# Shaping a nanobody against a Bacillales phage protein

The starting design is a 116-residue nanobody that sits against a phage protein from Bacillales, with all three CDR loops touching it.

Target sequence: MKTEFTYKLSPEAKWAHDVKGNAAPVYVKIALNVTEEYATTKYGIAHNILIPFVAEQTLTDESHIQPISLEEYIAETNNE

Starting nanobody: EVQLVESGGGLVQAGGSLRLSCAASGSVSGVLSTGWYRQAPGKQRVVVASILKGLPPRYSNSVKGRFTISRDNAKNTVYLQMNSLKPEDTAVYYCWLSLTPFERYWGQGTQVTVSS

Here is the predicted structure of the unmutated complex.
């Protein structure tokens, strides 16, 4: 099944800027095809294990990466 | 299984340009991330350019504005355009391709040498 892991990169990561040029957060979604059992039993563990991967792939320090719920991701990205 | 082959490296004078290519073959289906590392003698490997699905390309500060990563999905090929090269850019450059966070492939590397 398709399972989505979502993250917030804090403004200190300097990935994005708002219309006034101030640093703004960026939101990342990683979708994986996993078994239903994995999605229900290992989601929380996988959510944290993927932080180093997100850090490496975004050139962002792990301290600036926060795992967030899919609901929070959708709420923060819905206006775009 | 995925195989990657880097090409385009060589010897170039400072201020010059090179374009690296990374051709992917095999069972390529869905790419989560791709990019370029470099490793200079006696140094740790560092990412210089990266594309994570859903985000624009990201560059290390040392190459931002000089290097451009691009991808041709039809050819399963990733490029690194390197302009305004400096001696400190001398390294072996490796491309990578990840289908998942746990399934990453690298090529053999291509040497880039920038002389002053």
């Amino acid at each position: 099944m398709k399972t989505e892991f979502t993250y917030k990169l804090s403004p200190e990561a300097k990935w994005a800027h708002d219309v006034k040029g101030n640093a703004a957060p960026v939101y990342v979604k990683i979708a994986l095809n996993v078994t239903e059992e994995y999605a229900t039993t290992k989601y929380g563990i996988a959510h944290n294990i993927l932080i180093p991967f997100v850090a490496e792939q975004t050139l962002t320090d792990e301290s600036h990466i926060q795992p967030i719920s899919l609901e929070e991701y959708i709420a923060e990205t819905n206006n775009e | 299984e995925v195989q990657l082959v880097e090409s385009g490296g060589g010897l170039v004078q400072a201020g010059g340009s090179l374009r690296l290519s990374c051709a992917a073959s095999g069972s390529v289906s869905g790419v989560l991330s791709t990019g370029w590392y470099r490793q200079a003698p006696g140094k740790q490997r560092v990412v210089v350019a990266s594309i994570l699905k859903g985000l624009p390309p990201r560059y290390s500060n040392s190459v931002k504005g000089r290097f451009t990563i691009s991808r041709d999905n039809a050819k399963n090929t990733v490029y690194l355009q390197m302009n305004s090269l400096k001696p400190e850019d001398t390294a072996v450059y490796y491309c990578w391709l990840s289908l998942t966070p746990f399934e990453r492939y690298w090529g053999q590397g291509t040497q880039v040498t920038v002389s002053s």

Every structure and outcome here is a computed prediction, untested by experiment. Residues are numbered sequentially along each chain, not by an antibody scheme.

The binder's S33, S50 and W96 hydrogen-bond to the target's helical Q57. In CDR2, L55, P56 and R58 rest on the target's W15. In CDR3, P101 lies against the target's L32, L50 and F53, while R104 forms a salt bridge with the target's E56. Each mutant is made from the current lead, the best design so far, and compared with it. Changes always refer to binder residues.

## The CDR loops around the target's helix

What do S33Y in CDR1 and P56F in CDR2 do to affinity?

Result: They lower predicted affinity. The mutant has no reliable pose, so its contacts are unknown. Bulky rings may fit poorly where S33 bonds to target Q57 or where P56 meets target W15.

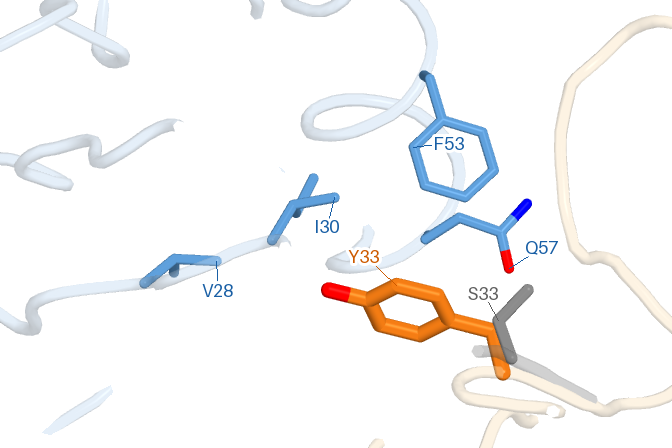
S33Y, laid onto the earlier design's pose, is shown near target V28, I30, F53 and Q57, with the old side chain gray, the new one orange and target residues blue. Only one of the repeated predictions is pictured each time, with dashes for its possible hydrogen bonds; the text follows the consensus of the predictions, so the two can differ.

How does Y59W in CDR2 change binding?

Result: It leaves predicted binding much as it is. Either ring only grazes target L59, so a larger one seems to add little. Y59 stays.

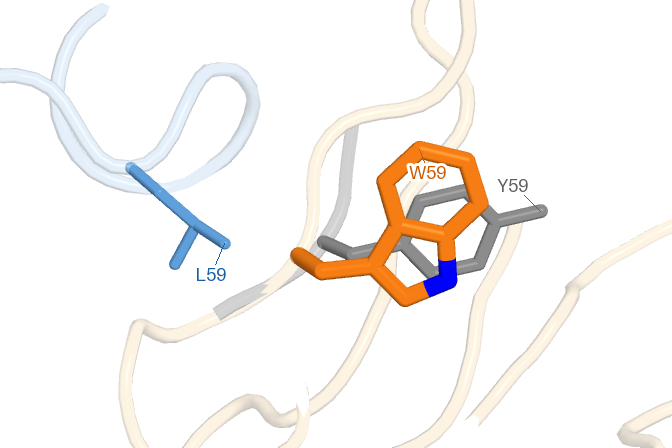
Y59W is shown beside target L59.

What is the expected outcome of L52F in CDR2 with S98N in CDR3?

Result: Probably much improved binding, and both changes enter the current lead. L52 rests only on target Q57, whereas F52 also reaches V28, I30, F53 and T58. N98 packs against target F53, which serine only brushes, and binder R58 gains a bond to the backbone of target L59. A broad ring plausibly suits this largely hydrophobic patch, though the pair shares the credit.

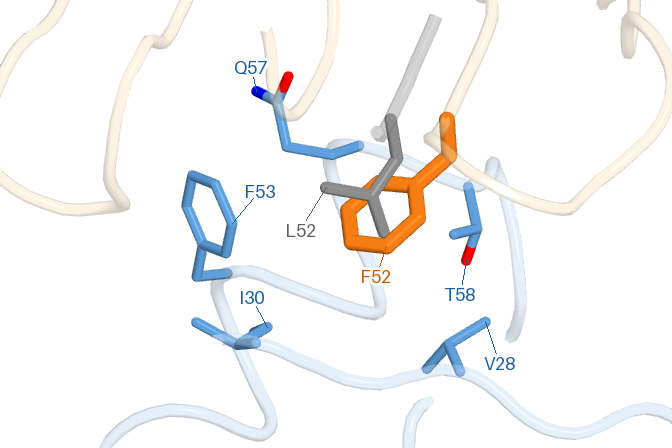
L52F is shown among target V28, I30, F53, Q57 and T58.

Does the binder attach better after F102L in CDR3?

Result: No, it is predicted to attach about as before. The phenylalanine's contact with target L32 disappears at no evident cost, suggesting that it contributes little. F102 stays.

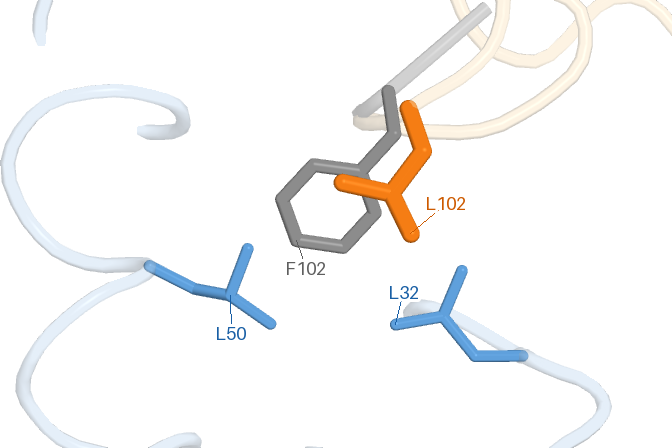
F102L is shown near target L32 and L50.

Do S33Y in CDR1 and F52S in CDR2 cost anything?

Result: Yes, a great deal of predicted binding is lost. The mutant cannot be placed with confidence. Tyrosine may crowd the space beside target Q57, while serine cannot cover the patch that F52 fills.

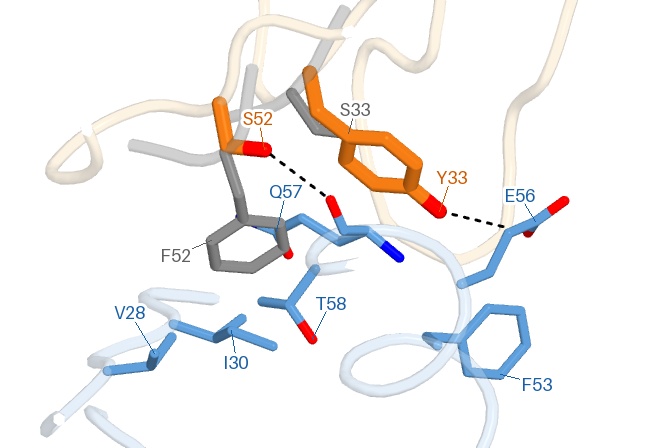
F52S and S33Y are shown with target V28, I30, F53, E56, Q57 and T58.

How would you characterise S50G with R58M, both in CDR2?

Result: Very unfavourable, as predicted binding suffers badly. G50 gives up the serine's bond to the backbone of target Q57. M58 still lies against target W15 and L59, but cannot donate arginine's hydrogen bonds to the backbone of A13, T58 and L59. Packing alone seems a poor substitute for these polar anchors.

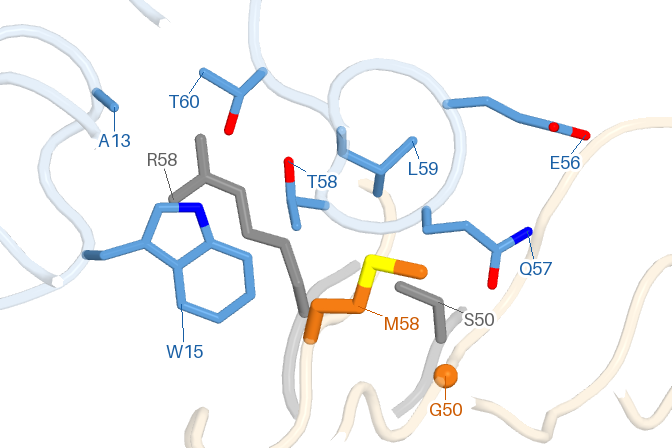
R58M and S50G are shown with target A13, W15, Q57, T58 and L59.

What do S33G in CDR1 and F102N in CDR3 do to affinity?

Result: They lower predicted affinity sharply. G33 has no hydroxyl to bond with target Q57, and N102 leaves target L32. Binder N98 picks up a bond to Q57, evidently without making up the loss. Since F102L is tolerated, position 33 is the likelier cause, though the pair cannot settle it.

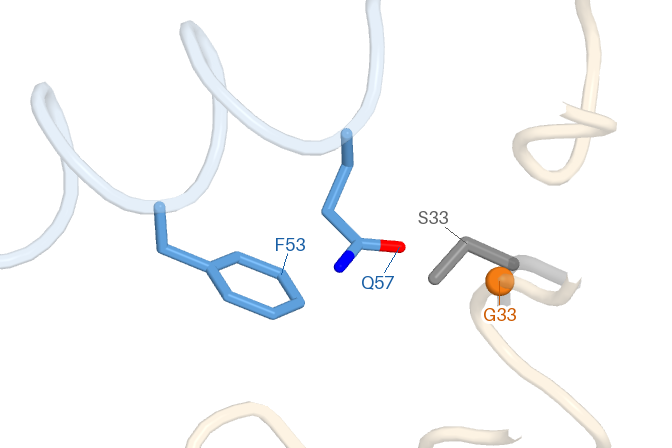
S33G is shown beside target F53 and Q57.

How do F52L in CDR2 and R104E in CDR3 change binding?

Result: They severely erode predicted binding. L52 keeps target Q57 and T58 but loses V28, I30 and F53. E104 breaks the salt bridge with target E56, and the two acids may repel each other.

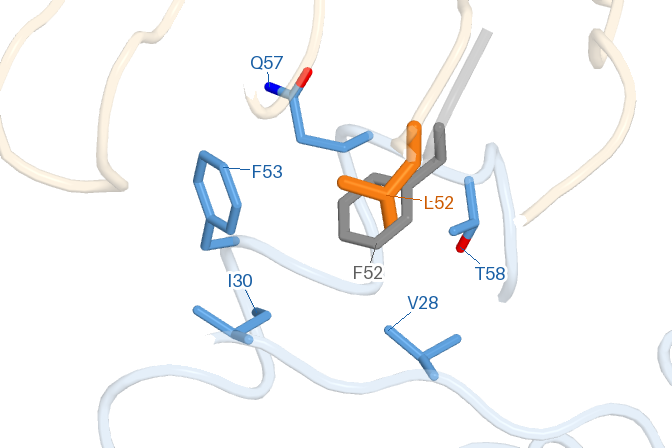
F52L is shown with target V28, I30, F53, Q57 and T58.

## Contacts with the target's Q57, L59 and L32

What is the expected outcome of S50L in CDR2 with W96Y in CDR3?

Result: Probably improved binding, and the current lead takes both changes. Binder L50 trades a backbone hydrogen bond for packing against target Q57 and L59. Y96 still rests on Q57, here without the tryptophan's hydrogen bond, and binder R58 swaps its bond to target T58 for one to T60. Added hydrophobic contact may outweigh the lost bonds.

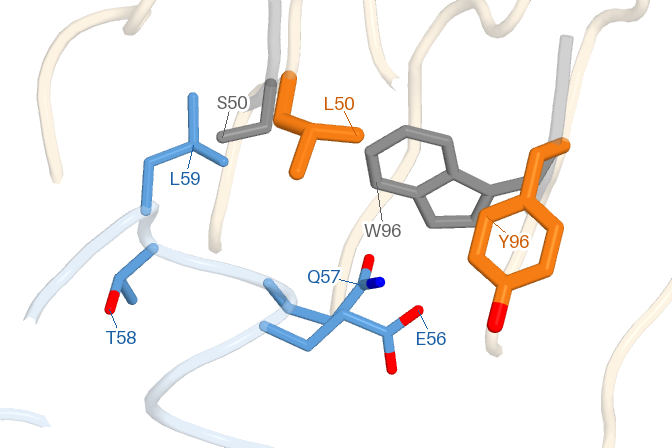
S50L and W96Y are shown with target E56, Q57, T58 and L59.

Does the binder attach better after T100S and F102L in CDR3?

Result: No, attachment is predicted to be about the same. S100 only skims target L32, where threonine packs, while residue 102 shifts from target L50 to L32. This part of the loop appears forgiving. Neither change is kept.

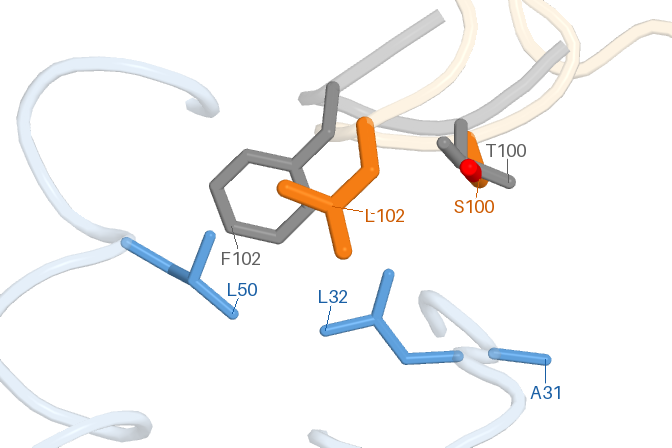
T100S and F102L are shown near target A31, L32 and L50.

Do L50S and F52L in CDR2 cost anything?

Result: Yes, the predicted loss is large. S50 regains its bond to the backbone of target Q57 but leaves L59, and L52 touches only Q57. The binder's framework Y37 also loses its bond to Q57. The smaller side chains probably leave too much surface uncovered.

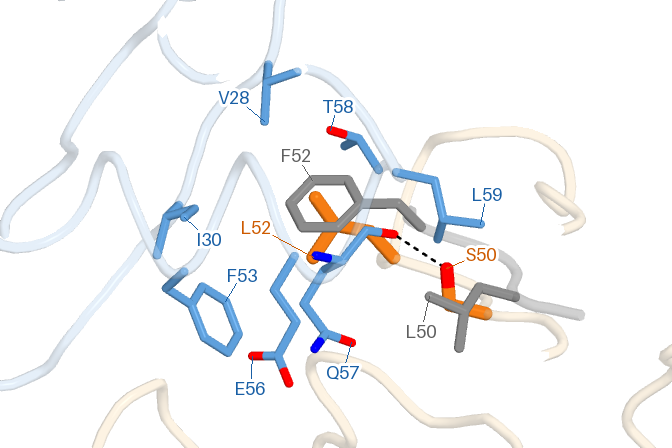
F52L and L50S are shown with target V28, I30, Q57, T58 and L59.

## Around the target's F53

How would you characterise N98A in CDR3?

Result: Favourable, as predicted binding improves, and A98 joins the current lead. Alanine makes no lasting target contact, but binder R104 now packs on target F53, as N98 does in the parent. Removing a polar amide beside this ring may ease the fit, though the contacts do not establish why.

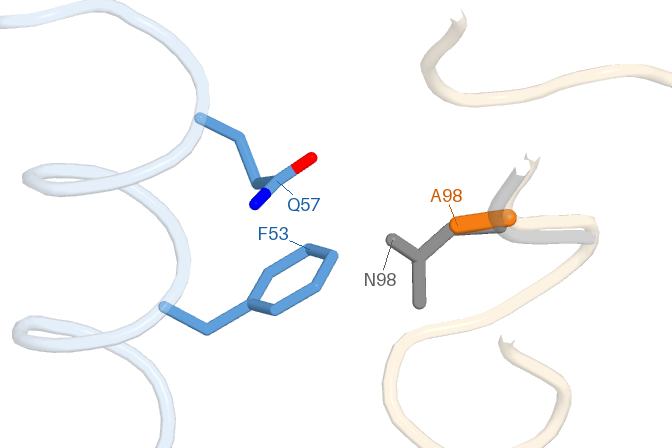
N98A is shown near target F53 and Q57.

What do F52L in CDR2 and R104E in CDR3 do to affinity in this background?

Result: They greatly lower predicted affinity. L52 loses target T58, while E104 forfeits the salt bridge to E56 and most of its contact with F53. Binder R58 also loses bonds to target L59 and T60, so the disturbance seems to spread.

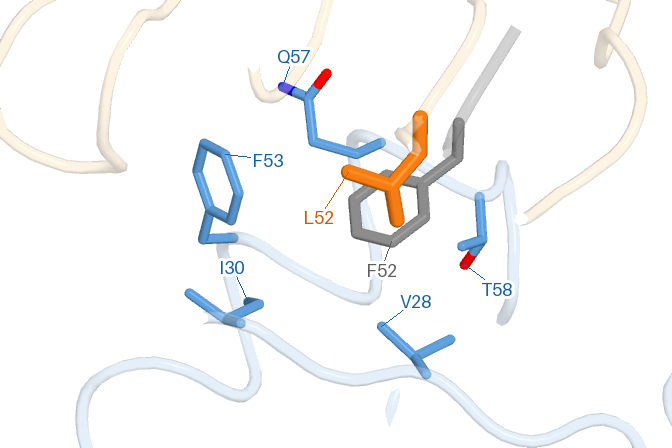
F52L is shown beside target V28, I30, F53, Q57 and T58.

How does L32F in the binder's CDR1 change binding?

Result: It erodes predicted binding heavily. Both side chains pack on target I30 and F53, so these contacts do not explain the drop. The ring may nudge the binder out of position, since R58 loses its bond to target L59 and F102 leaves target L32.

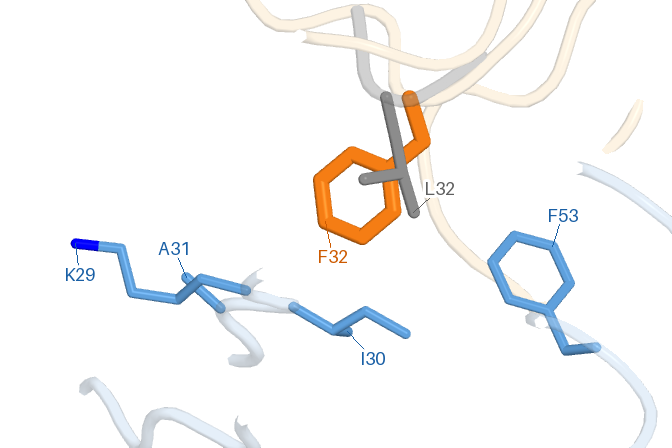
Binder L32F is shown with target K29, I30, A31 and F53.

What is the expected outcome of Y96W in CDR3?

Result: Probably unchanged binding, so Y96 stays. In this background either ring packs on target Q57 and hydrogen-bonds to it. Binder R104 loses its salt bridge while F52 gains contact with target I30. The tie suggests that S50L supplies the earlier gain from S50L with W96Y.

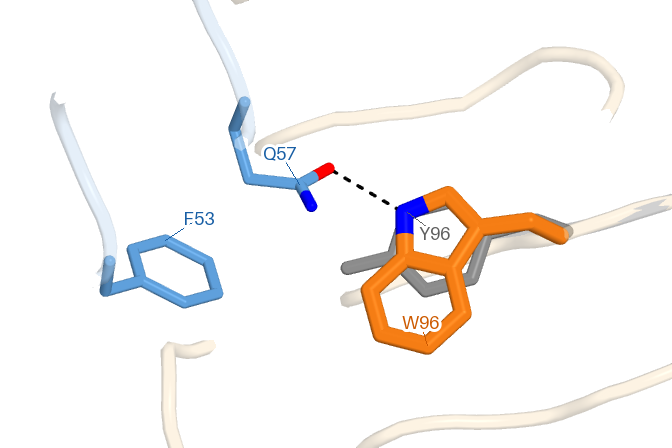
Y96W is shown beside target F53 and Q57.

Does the binder attach better after F52I in CDR2 and R104Y in CDR3?

Result: No, it is predicted to attach far less well. No dependable pose emerges. Branched isoleucine may not match the flat ring's fit against target V28, Q57 and T58, and tyrosine has no positive charge for E56.

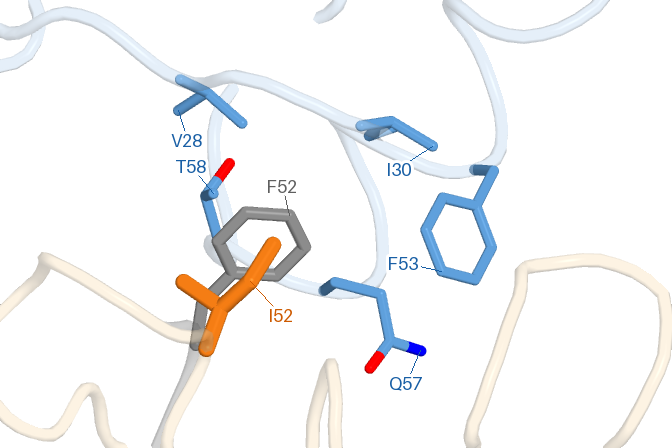
F52I is shown with target V28, I30, F53, Q57 and T58.

Do F52W and R58W in CDR2 cost anything?

Result: Yes, predicted binding falls steeply. The mutant's placement is uncertain. Tryptophan may be too large at 52, and at 58 it is unlikely to reproduce arginine's bonds to target A13, K14, L59 and T60.

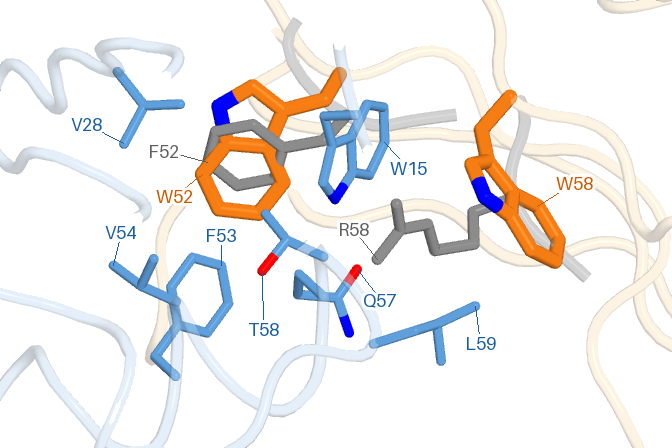
F52W and R58W are shown with target W15, V28, F53, Q57, T58 and L59.

How would you characterise S33I in CDR1?

Result: Unfavourable, as predicted binding suffers. I33 adds packing on target F53 but cannot hydrogen-bond to Q57, and binder Y37 loses its bond to target E56. A small hydroxyl side chain seems to suit this spot, consistent with the losses in mutants carrying glycine or tyrosine here.

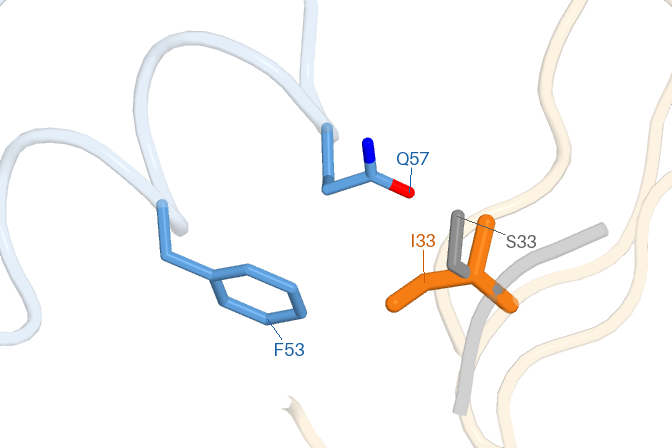
S33I is shown beside target F53 and Q57.

## The whole interface

The best design carries S50L, L52F, W96Y and S98A. Its interface is modelled with confidence, and it is predicted to bind far better than the start.

Final nanobody: EVQLVESGGGLVQAGGSLRLSCAASGSVSGVLSTGWYRQAPGKQRVVVALIFKGLPPRYSNSVKGRFTISRDNAKNTVYLQMNSLKPEDTAVYYCYLALTPFERYWGQGTQVTVSS

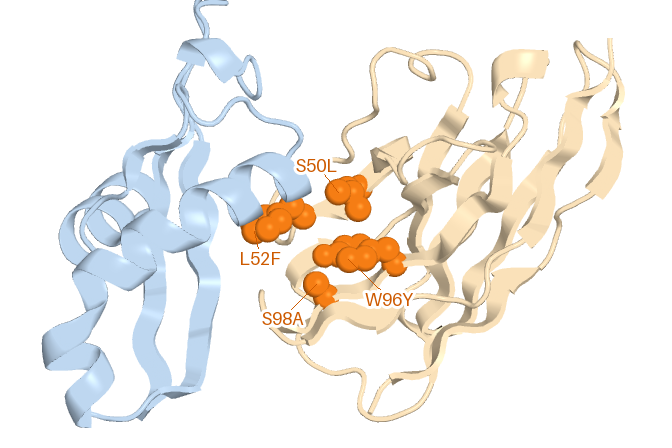
The final complex shows the target in pale blue and the binder in pale orange, with side chains that differ from the start as orange spheres.

The predictions favor a binder that surrounds target Q57 with both hydrogen bonds and close packing. Small, polar S33 and aromatic Y37 supply bonds, with tyrosine or tryptophan at 96. Leucine at binder position 50 covers target Q57 and L59, and phenylalanine at 52 spans V28, Q57 and T58.

Arginine at 58 ties into the target's loops beside W15, and R104 meets F53 and E56, although its salt bridge can lapse without a predicted penalty. Support for F52 and both arginines comes from paired changes, so their separate contributions remain uncertain. Alanine is preferred to asparagine at 98, while 59, 100 and 102 tolerate conservative swaps.

The predictions argue against phenylalanine at binder position 32, losing the hydroxyl or adding bulk at 33, replacing F52 or R58, and placing an acid opposite target E56. They favor extra bulk only where it covers hydrophobic surface without upsetting the neighbouring polar anchors.